The starting design was a 126-residue nanobody set against the strands and adjoining loops of a DUF2147 domain-containing protein from Acidithiobacillus, which it touched with all three CDRs and part of its framework. Every structure and every effect on binding described here was computed with a predictive model, not measured.

Target sequence: MLKKTLFAIIALGTSGLAFAATPYAGKWEARFSGGDQGHCAIQIRVSGRLTGICHGRKESNTPFQVAGFVRGSTIHFGIAGTGAKFAGYLKGDHGKGTWRNTGDGGTWSVNKDAY

Starting nanobody: EVQLVESGGGLVQPGGSLRLSCAASGRTSDILLMAWYRQAPGKGRELVAGIYRLNSTFYADSVKGRFTISRDNAKNTLYLQMNSLRPEDTAVYYCVAWVDYFDSEYDDNDTIIDYWGQGTLVTVSS

The predicted pose of the binder on its target:
């Protein structure tokens, strides 16, 4: 049921979602701090969809994948389900926000790559 | 696809140095992150060092100050300079690359794939 519904929504909704180009498309690098410290490399598509990979110092053995979106000047990304969530805003080639995980959290900042 | 080939391992006395290399080929322009992992006999794999495409780096606490990760983008080659080697550094060292296939369409955003080399053995022994 959900897969069939998603397929029908994708056929109609992807046209609606894909035409709102974000001025923040490109490659970005984030640093986060607080209960953990680390770094993310993220890519934002013109549609606003976001993918990336992060590493936290307390999670020393495995980088983790993140996904999310940019809408207007707001940015949200994180690990699917109950994992870490990052939220904030972008302005020009910079951004900042907060992140939360179960019982943990902090701040992050991000800068756009020259490329 | 990305292919990774490590080299530079060998036998070295404690306090010595080695430089590992990892030649990358294939779709290397999509690499977001490269790292060195190691696996000692009877243990799991552990992170040693990583480097992002804009040269931001991170290291395991056990190797900070002794190991330096770097990359030559023109040669698509990752390096690990290992100084002040100790017997506990004995392991098979693996090169790893995370590649973002950004133009693929997935329901759950599963576009990042990791690729591993075959490893190079480093033995630190008197």
């Amino acid at each position: 049921m959900l897969k069939k519904t998603l397929f029908a929504i994708i056929a109609l909704g992807t046209s609606g979602l894909a035409f709102a180009a974000t001025p923040y498309a490109g490659k970005w690098e984030a640093r986060f701090s607080g209960g953990d410290q680390g770094h993310c490399a993220i890519q934002i598509r013109v549609s606003g969809r976001l993918t990336g990979i992060c590493h936290g110092r307390k999670e020393s053995n495995t980088p983790f994948q993140v996904a999310g979106f940019v809408r207007g000047s707001t940015i949200h990304f994180g690990i699917a389900g109950t994992g870490a969530k990052f939220a904030g805003y972008l302005k020009g080639d910079h951004g900042k926000g907060t992140w939360r995980n179960t019982g943990d959290g902090g701040t992050w900042s991000v800068n756009k790559d020259a490329y | 696809e990305v292919q990774l080939v490590e080299s530079g391992g060998g036998l070295v006395q404690p306090g010595g140095s080695l430089r590992l290399s990892c030649a990358a080929s294939g779709r290397t322009s999509d690499i977001l992150l490269m790292a060195w992992y190691r696996q000692a006999p009877g243990k799991g794999r552990e992170l040693v060092a990583g480097i992002y495409r804009l040269n931001s780096t991170f290291y395991a606490d056990s190797v900070k100050g002794r190991f330096t990760i770097s990359r030559d983008n023109a040669k698509n080659t990752l390096y690990l300079q290992m100084n002040s080697l100790r017997p506990e550094d004995t392991a098979v060292y693996y090169c790893v690359a995370w590649v973002d296939y950004f133009d693929s369409e997935y329901d759950d955003n599963d576009t990042i794939i990791d690729y591993w080399g075959q490893g190079t053995l480093v033995t630190v022994s008197s």

Numbering runs sequentially along each chain, not by an antibody scheme. The binder's L32, L33, W98 and I112 gathered around target I53. In CDR2, Y52 and F58 lay against the patch around target H39 and H55, while framework residues Y37 and L47 held the target loop at N61. CDR3 also reached target Q43, R45 and R49. Each trial was compared with the reference, meaning the best design up to that point.

The first trial was D100Y in CDR3, where the aspartate had hydrogen-bonded to target Q43 and T51. The mutation was predicted to be beneficial and became part of the reference. The tyrosine gave up those bonds and packed against Q43, while the backbone of binder L54 gained a hydrogen bond to target E29. A broad ring may suit this stretch of strand better than a short carboxylate, which is costly to pull out of water.

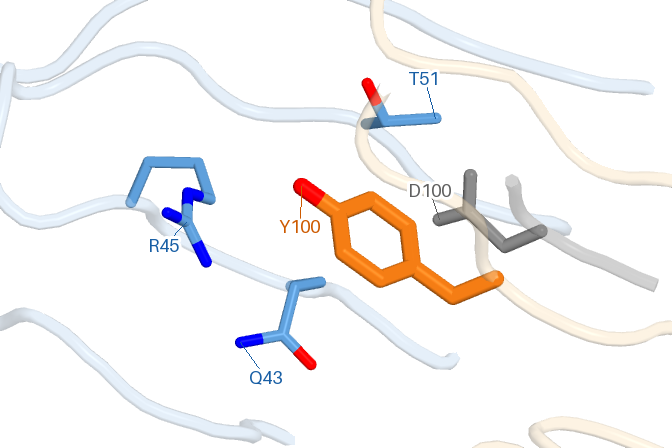
D100Y, with the old side chain in gray, the new one in orange, and target Q43, R45 and T51 in blue. Each close-up shows one of several predicted models, with close polar atoms joined by dashes; the text counts only contacts that most of the models share.

Next came T111K, at a CDR3 position that had no steady contact with the target. It too was predicted to be beneficial and was carried forward. The lysine found no lasting partner either, although binder Y37 now packed on target N61 and binder D103 made a backbone hydrogen bond with target R45. An indirect effect on the loop is possible, but local contacts did not explain the gain.

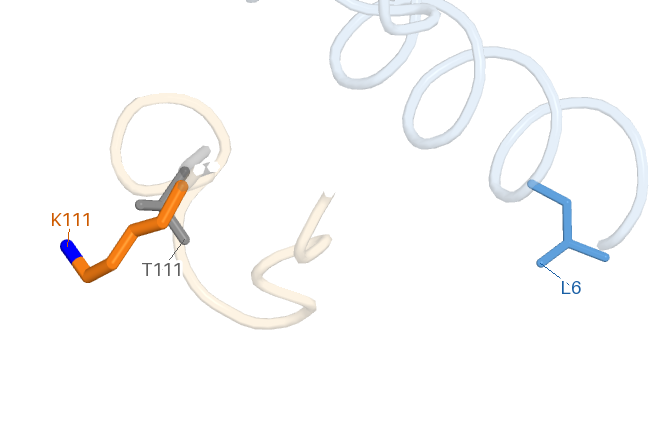
T111K, shown with target L6.

I112V shortened a CDR3 side chain that lay across target T51, G52, I53 and Q65, at a position that also made a backbone hydrogen bond to Q65. The prediction was strongly deleterious, so the isoleucine stayed. Valine kept everything except the T51 contact, and the hold of binder D103 and D107 on target R45 and S47 was rearranged. The missing methyl group may have unsettled CDR3 in this background, though the penalty was large for so small a change.

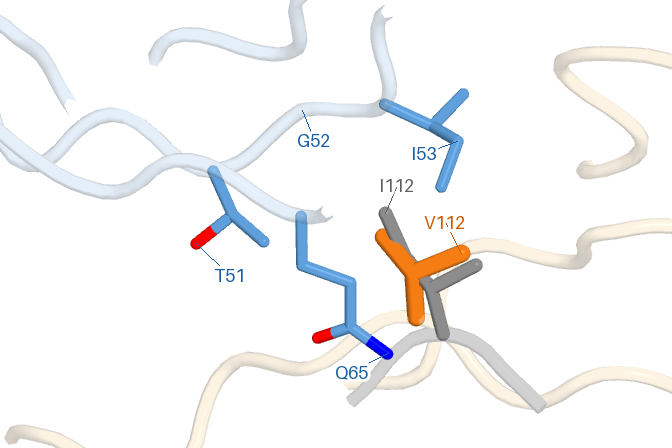
I112V beside target T51, G52, I53 and Q65.

In CDR2, Y52F removed the hydroxyl from a tyrosine that hydrogen-bonded to the backbone of target H39 and H55 and packed on H39, C40 and A41. This was predicted to be strongly beneficial, and F52 joined Y100 and K111 in the reference. The phenylalanine retained the packing and extended it to target E29, C54 and H55. Without a hydroxyl to accommodate, the ring could probably settle more fully against the strands, which seems to have been worth more than the hydrogen bonds.

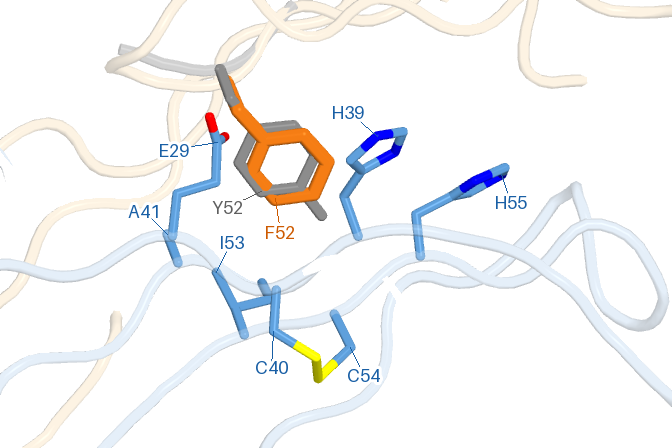
Y52F among target E29, H39, C40, A41, I53, C54 and H55.

D107K reversed the charge of a CDR3 residue that rested on target R45 and R49 and hydrogen-bonded to S47. It was predicted to be neutral and was not kept. The lysine only grazed R45, while binder D108 formed a salt bridge with target R49. That neighboring acid may have made up for the loss.

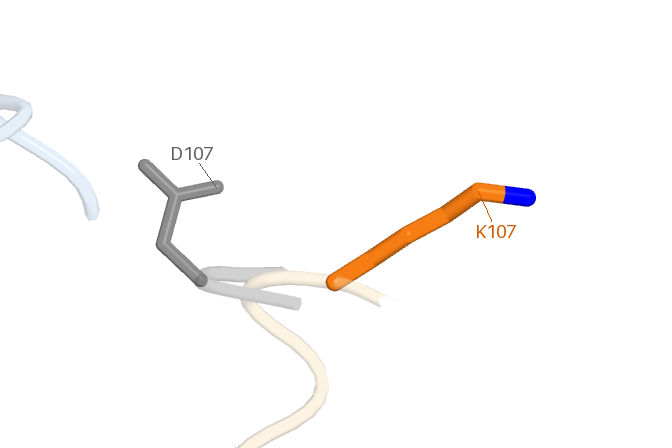
D107K, with the old binder laid onto the new pose and no target residue near enough to draw.

The following trial, W98V, changed the CDR3 tryptophan that covered target I53 and P63. The model predicted it to be strongly deleterious. Valine still reached I53 but not P63. Binder L33 also lost P63, and the binder's framework residues Y37 and R45 lost their hydrogen bonds to target N61. The large indole thus appeared to support the fit of that whole target loop.

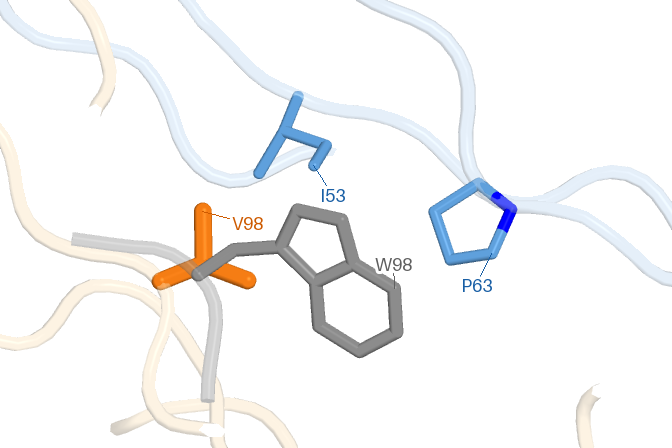
W98V with target I53 and P63.

F102D put an acid in place of the CDR3 phenylalanine that leaned on target R45. Its predicted effect was neutral, leaving the reference unchanged. Despite the opposite charges, the aspartate hardly touched the arginine and formed no salt bridge. The ring's contact there was probably a minor contribution.

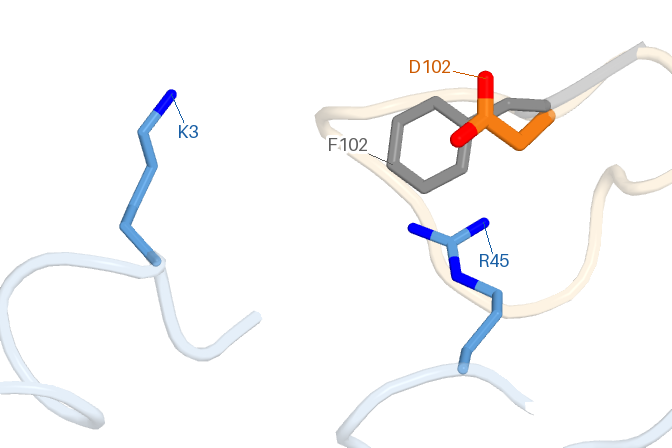
F102D with target K3 and R45.

I112V was then tried in the reference that now carried F52, where the isoleucine still spanned target T51, G52, I53 and Q65. This time it was predicted to be neutral, and it was not adopted. Valine again lost T51 while keeping the rest, including the backbone bond to Q65. The improved CDR2 packing may have made the design more tolerant, but the valine's own contacts did not explain the difference between the two trials.

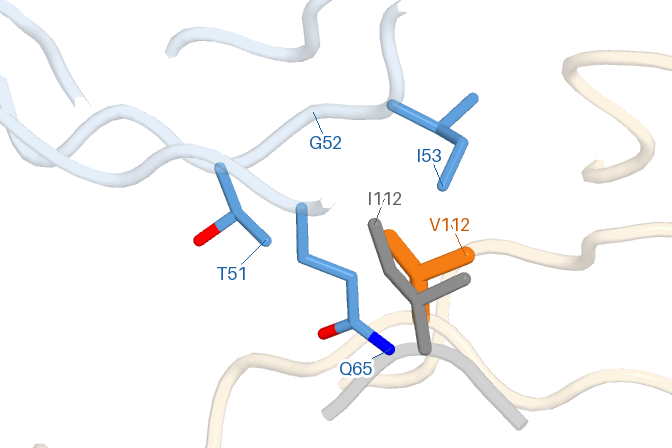
I112V shown against target T51, G52, I53 and Q65.

In CDR1, L32H replaced a leucine that packed on target Q43 and I53. A strongly deleterious effect was predicted. The histidine left both partners for target A41, and more distant contacts went too, including the salt bridge from binder D61 to target R57. A flat, polar ring was presumably a poor substitute in the hydrophobic cluster around I53.

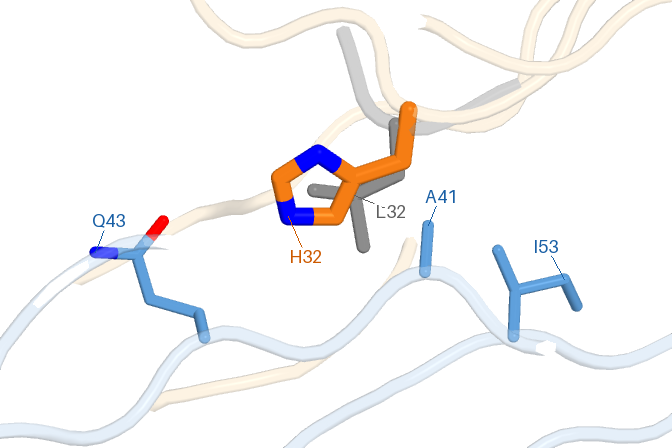
L32H near target A41, Q43 and I53.

D108H altered a CDR3 aspartate that only brushed target R49. It came out neutral in the prediction, and the aspartate was retained. The histidine brushed R49 in the same way and nothing else shifted, as would be expected for a position on the rim of the interface.

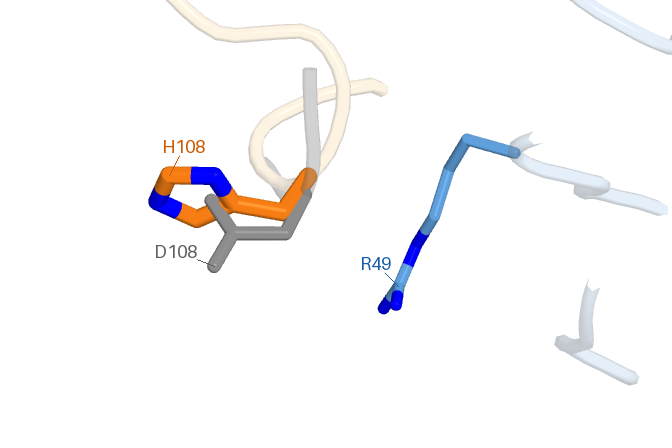
D108H next to target R49.

Y100E returned an acid to binder position 100, where the tyrosine by now packed on both target Q43 and T51. The mutation was predicted to be deleterious. Glutamate looked well connected, touching Q43, hydrogen-bonding to T51 and forming a salt bridge with target R45. However, binder D103, D107 and I112 lost contacts with target R45, S47 and T51, respectively. Together with D100Y, this suggested that an aromatic ring suits the site better than either acid, even when the acid finds polar partners.

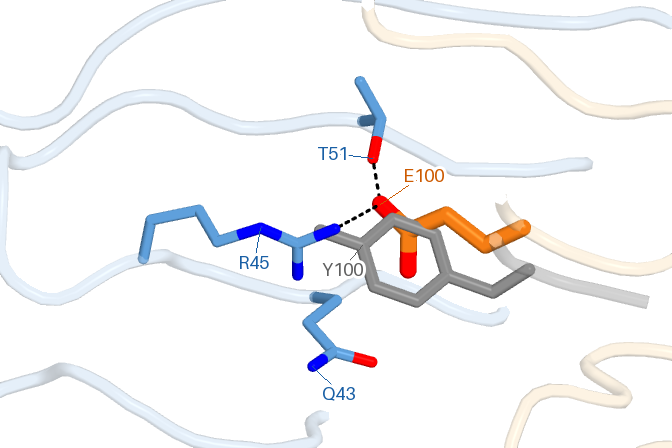
Y100E with target Q43, R45 and T51.

Back in CDR2, F58H exchanged the phenylalanine lying against target H55 for a smaller, polar ring. This was predicted to be strongly deleterious. The histidine kept H55, added target G38 and hydrogen-bonded to target H39, while binder F52 slipped off target C54. The new bond may not have repaid the cost of burying a polar group where a nonpolar ring had been.

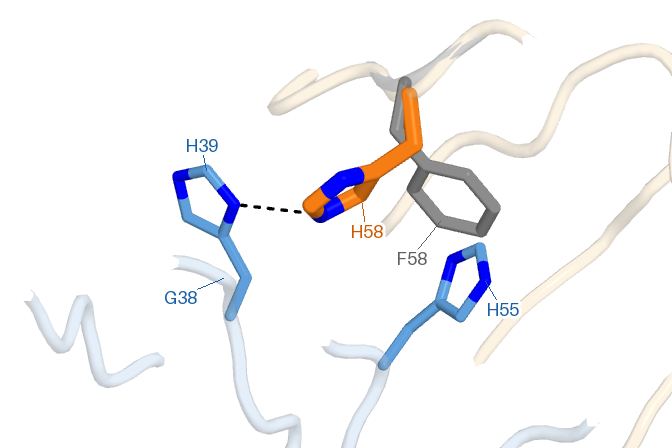
F58H alongside target G38, H39 and H55.

W98S placed a small polar residue where the binder's tryptophan bridged target I53 and P63. Like the valine before it, serine was predicted to be strongly deleterious. It scarcely reached I53, and binder Y37, R45 and L47 all lost their hydrogen bonds to target N61. Since a hydrophobic and a polar replacement both loosened the same loop, the size of the tryptophan was probably what mattered.

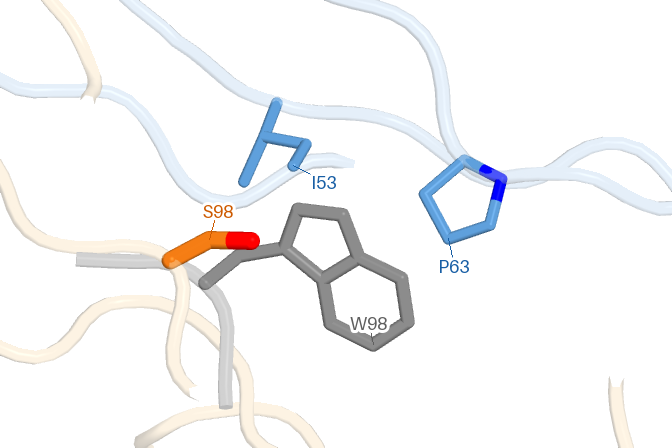
W98S with target I53 and P63.

Y106R changed a CDR3 tyrosine that made only glancing contact with target R45. The trial was predicted to be neutral, and the reference stood. The new residue made a backbone hydrogen bond with that arginine, and binder D107 gained a salt bridge to target R49. Extra polar contacts along this edge apparently counted for little.

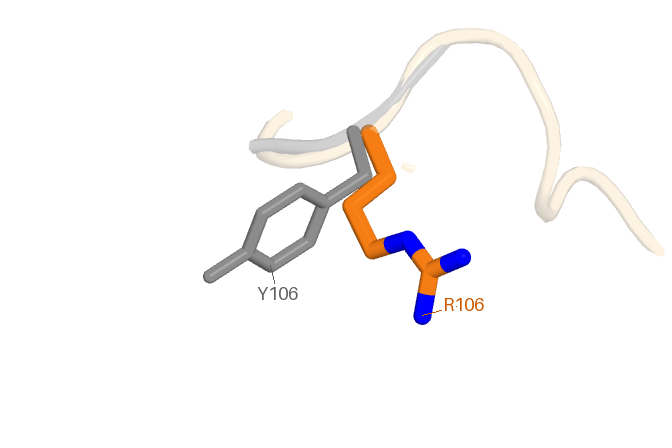
Y106R, with no target residue close enough to be drawn.

F58N swapped the binder ring resting on target H55 for a small amide. The predicted outcome was strongly deleterious. Asparagine touched target H55 and R57 and hydrogen-bonded to the backbone of G56, but backbone bonds were lost from binder S29 to target K27 and from binder R45 and L47 to target N61. As with histidine, new polar contacts did not seem to replace the phenyl ring.

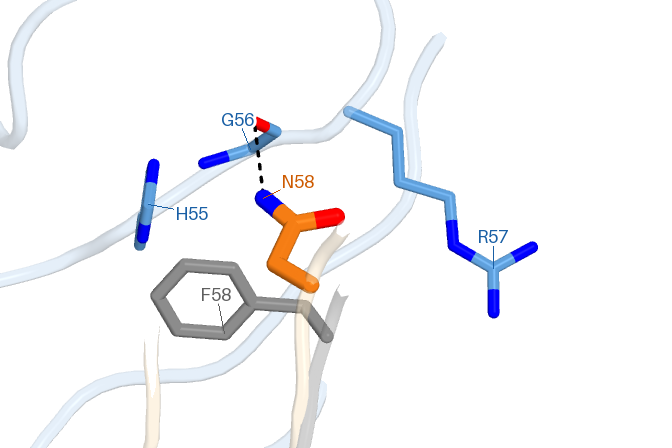
F58N beside target H55, G56 and R57.

With F58D, the same phenylalanine on target H55 became a carboxylate. It was predicted to be deleterious, though less so than histidine or asparagine. The aspartate stayed against H55 and hydrogen-bonded to it and to target H39, while binder F52 lost target C54. All three substitutions pointed to a preference for a nonpolar ring here. A new salt bridge from binder E105 to target R45 may have softened this one, but the contacts did not settle that.

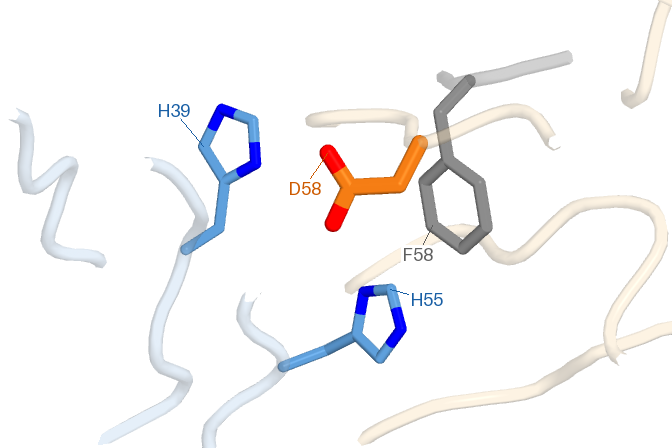
F58D with target H39 and H55.

R53P replaced a CDR2 arginine that formed a salt bridge with target D113 while packing against the like-charged target K27. Proline was predicted to be deleterious. It made only faint contact with target E29, A41 and D113, and the salt bridge between binder D61 and target R57 also disappeared. Any relief from repulsion by K27 was probably outweighed by the lost pairing, although proline's constraint on the backbone could also have contributed.

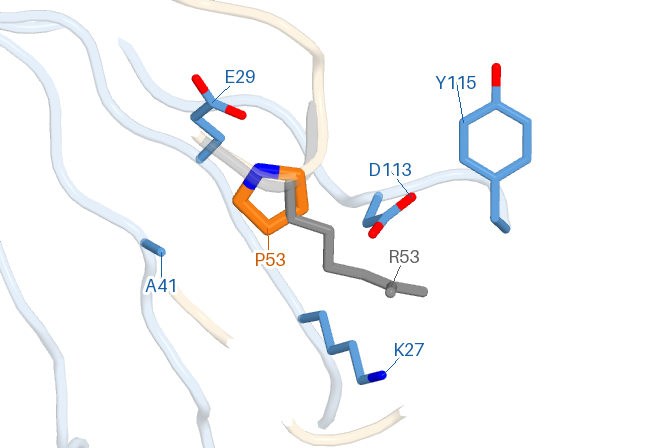
R53P among target K27, E29, A41, D113 and Y115.

I112T introduced a hydroxyl where the binder's isoleucine lay over target T51, G52, I53 and Q65. The model predicted a deleterious effect. Threonine held on to Q65, backbone bond included, but lost the packing on T51, G52 and I53. The similarly sized valine had kept G52 and I53 and been neutral in this same reference, so polarity was the likely problem.

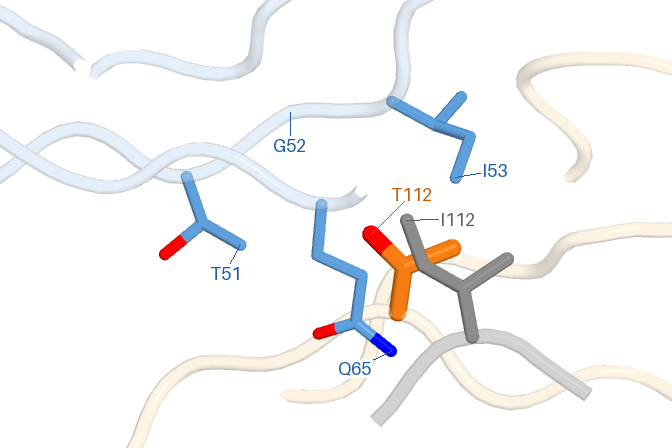
I112T with target T51, G52, I53 and Q65.

The best design overall carried Y52F, D100Y and T111K. Together these were predicted to be strongly beneficial relative to the start, and the interface was modelled with confidence.

Final nanobody: EVQLVESGGGLVQPGGSLRLSCAASGRTSDILLMAWYRQAPGKGRELVAGIFRLNSTFYADSVKGRFTISRDNAKNTLYLQMNSLRPEDTAVYYCVAWVYYFDSEYDDNDKIIDYWGQGTLVTVSS

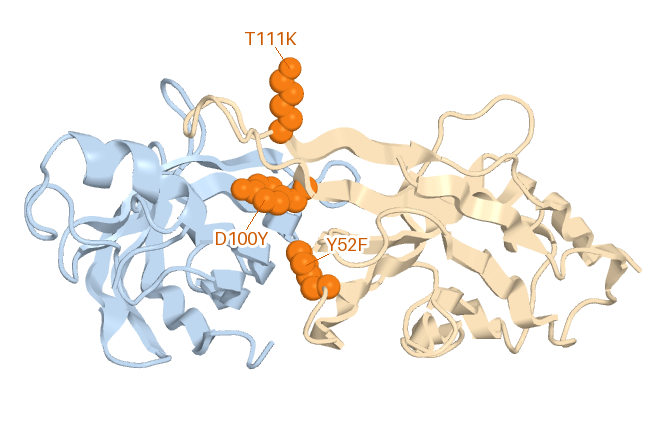
The whole final complex, with the target in pale blue, the binder in pale orange, and the side chains changed by Y52F, D100Y and T111K as orange spheres.

For this target, the predictions favored nonpolar packing in two places. Around target I53 and P63, they preferred leucine at binder position 32, the full bulk of tryptophan at 98, and an aliphatic residue at 112, where isoleucine was safer than valine. Around target H39 and H55, they preferred phenylalanine at both 52 and 58. They also favored tyrosine over an acid at binder position 100, facing target Q43 and T51, and arginine over proline at 53, facing target D113. Lysine at binder position 111 helped without any steady contact, while the mutations tried at 102, 106, 107 and 108, near target R45 and R49, made little difference.

On these predictions, the things to avoid are shrinking binder W98, which also cost the framework hydrogen bonds to target N61, and putting polar side chains at binder positions 32, 58 or 112. At 52, 58 and 100, ring packing was favored even when the alternative offered extra hydrogen bonds or a salt bridge.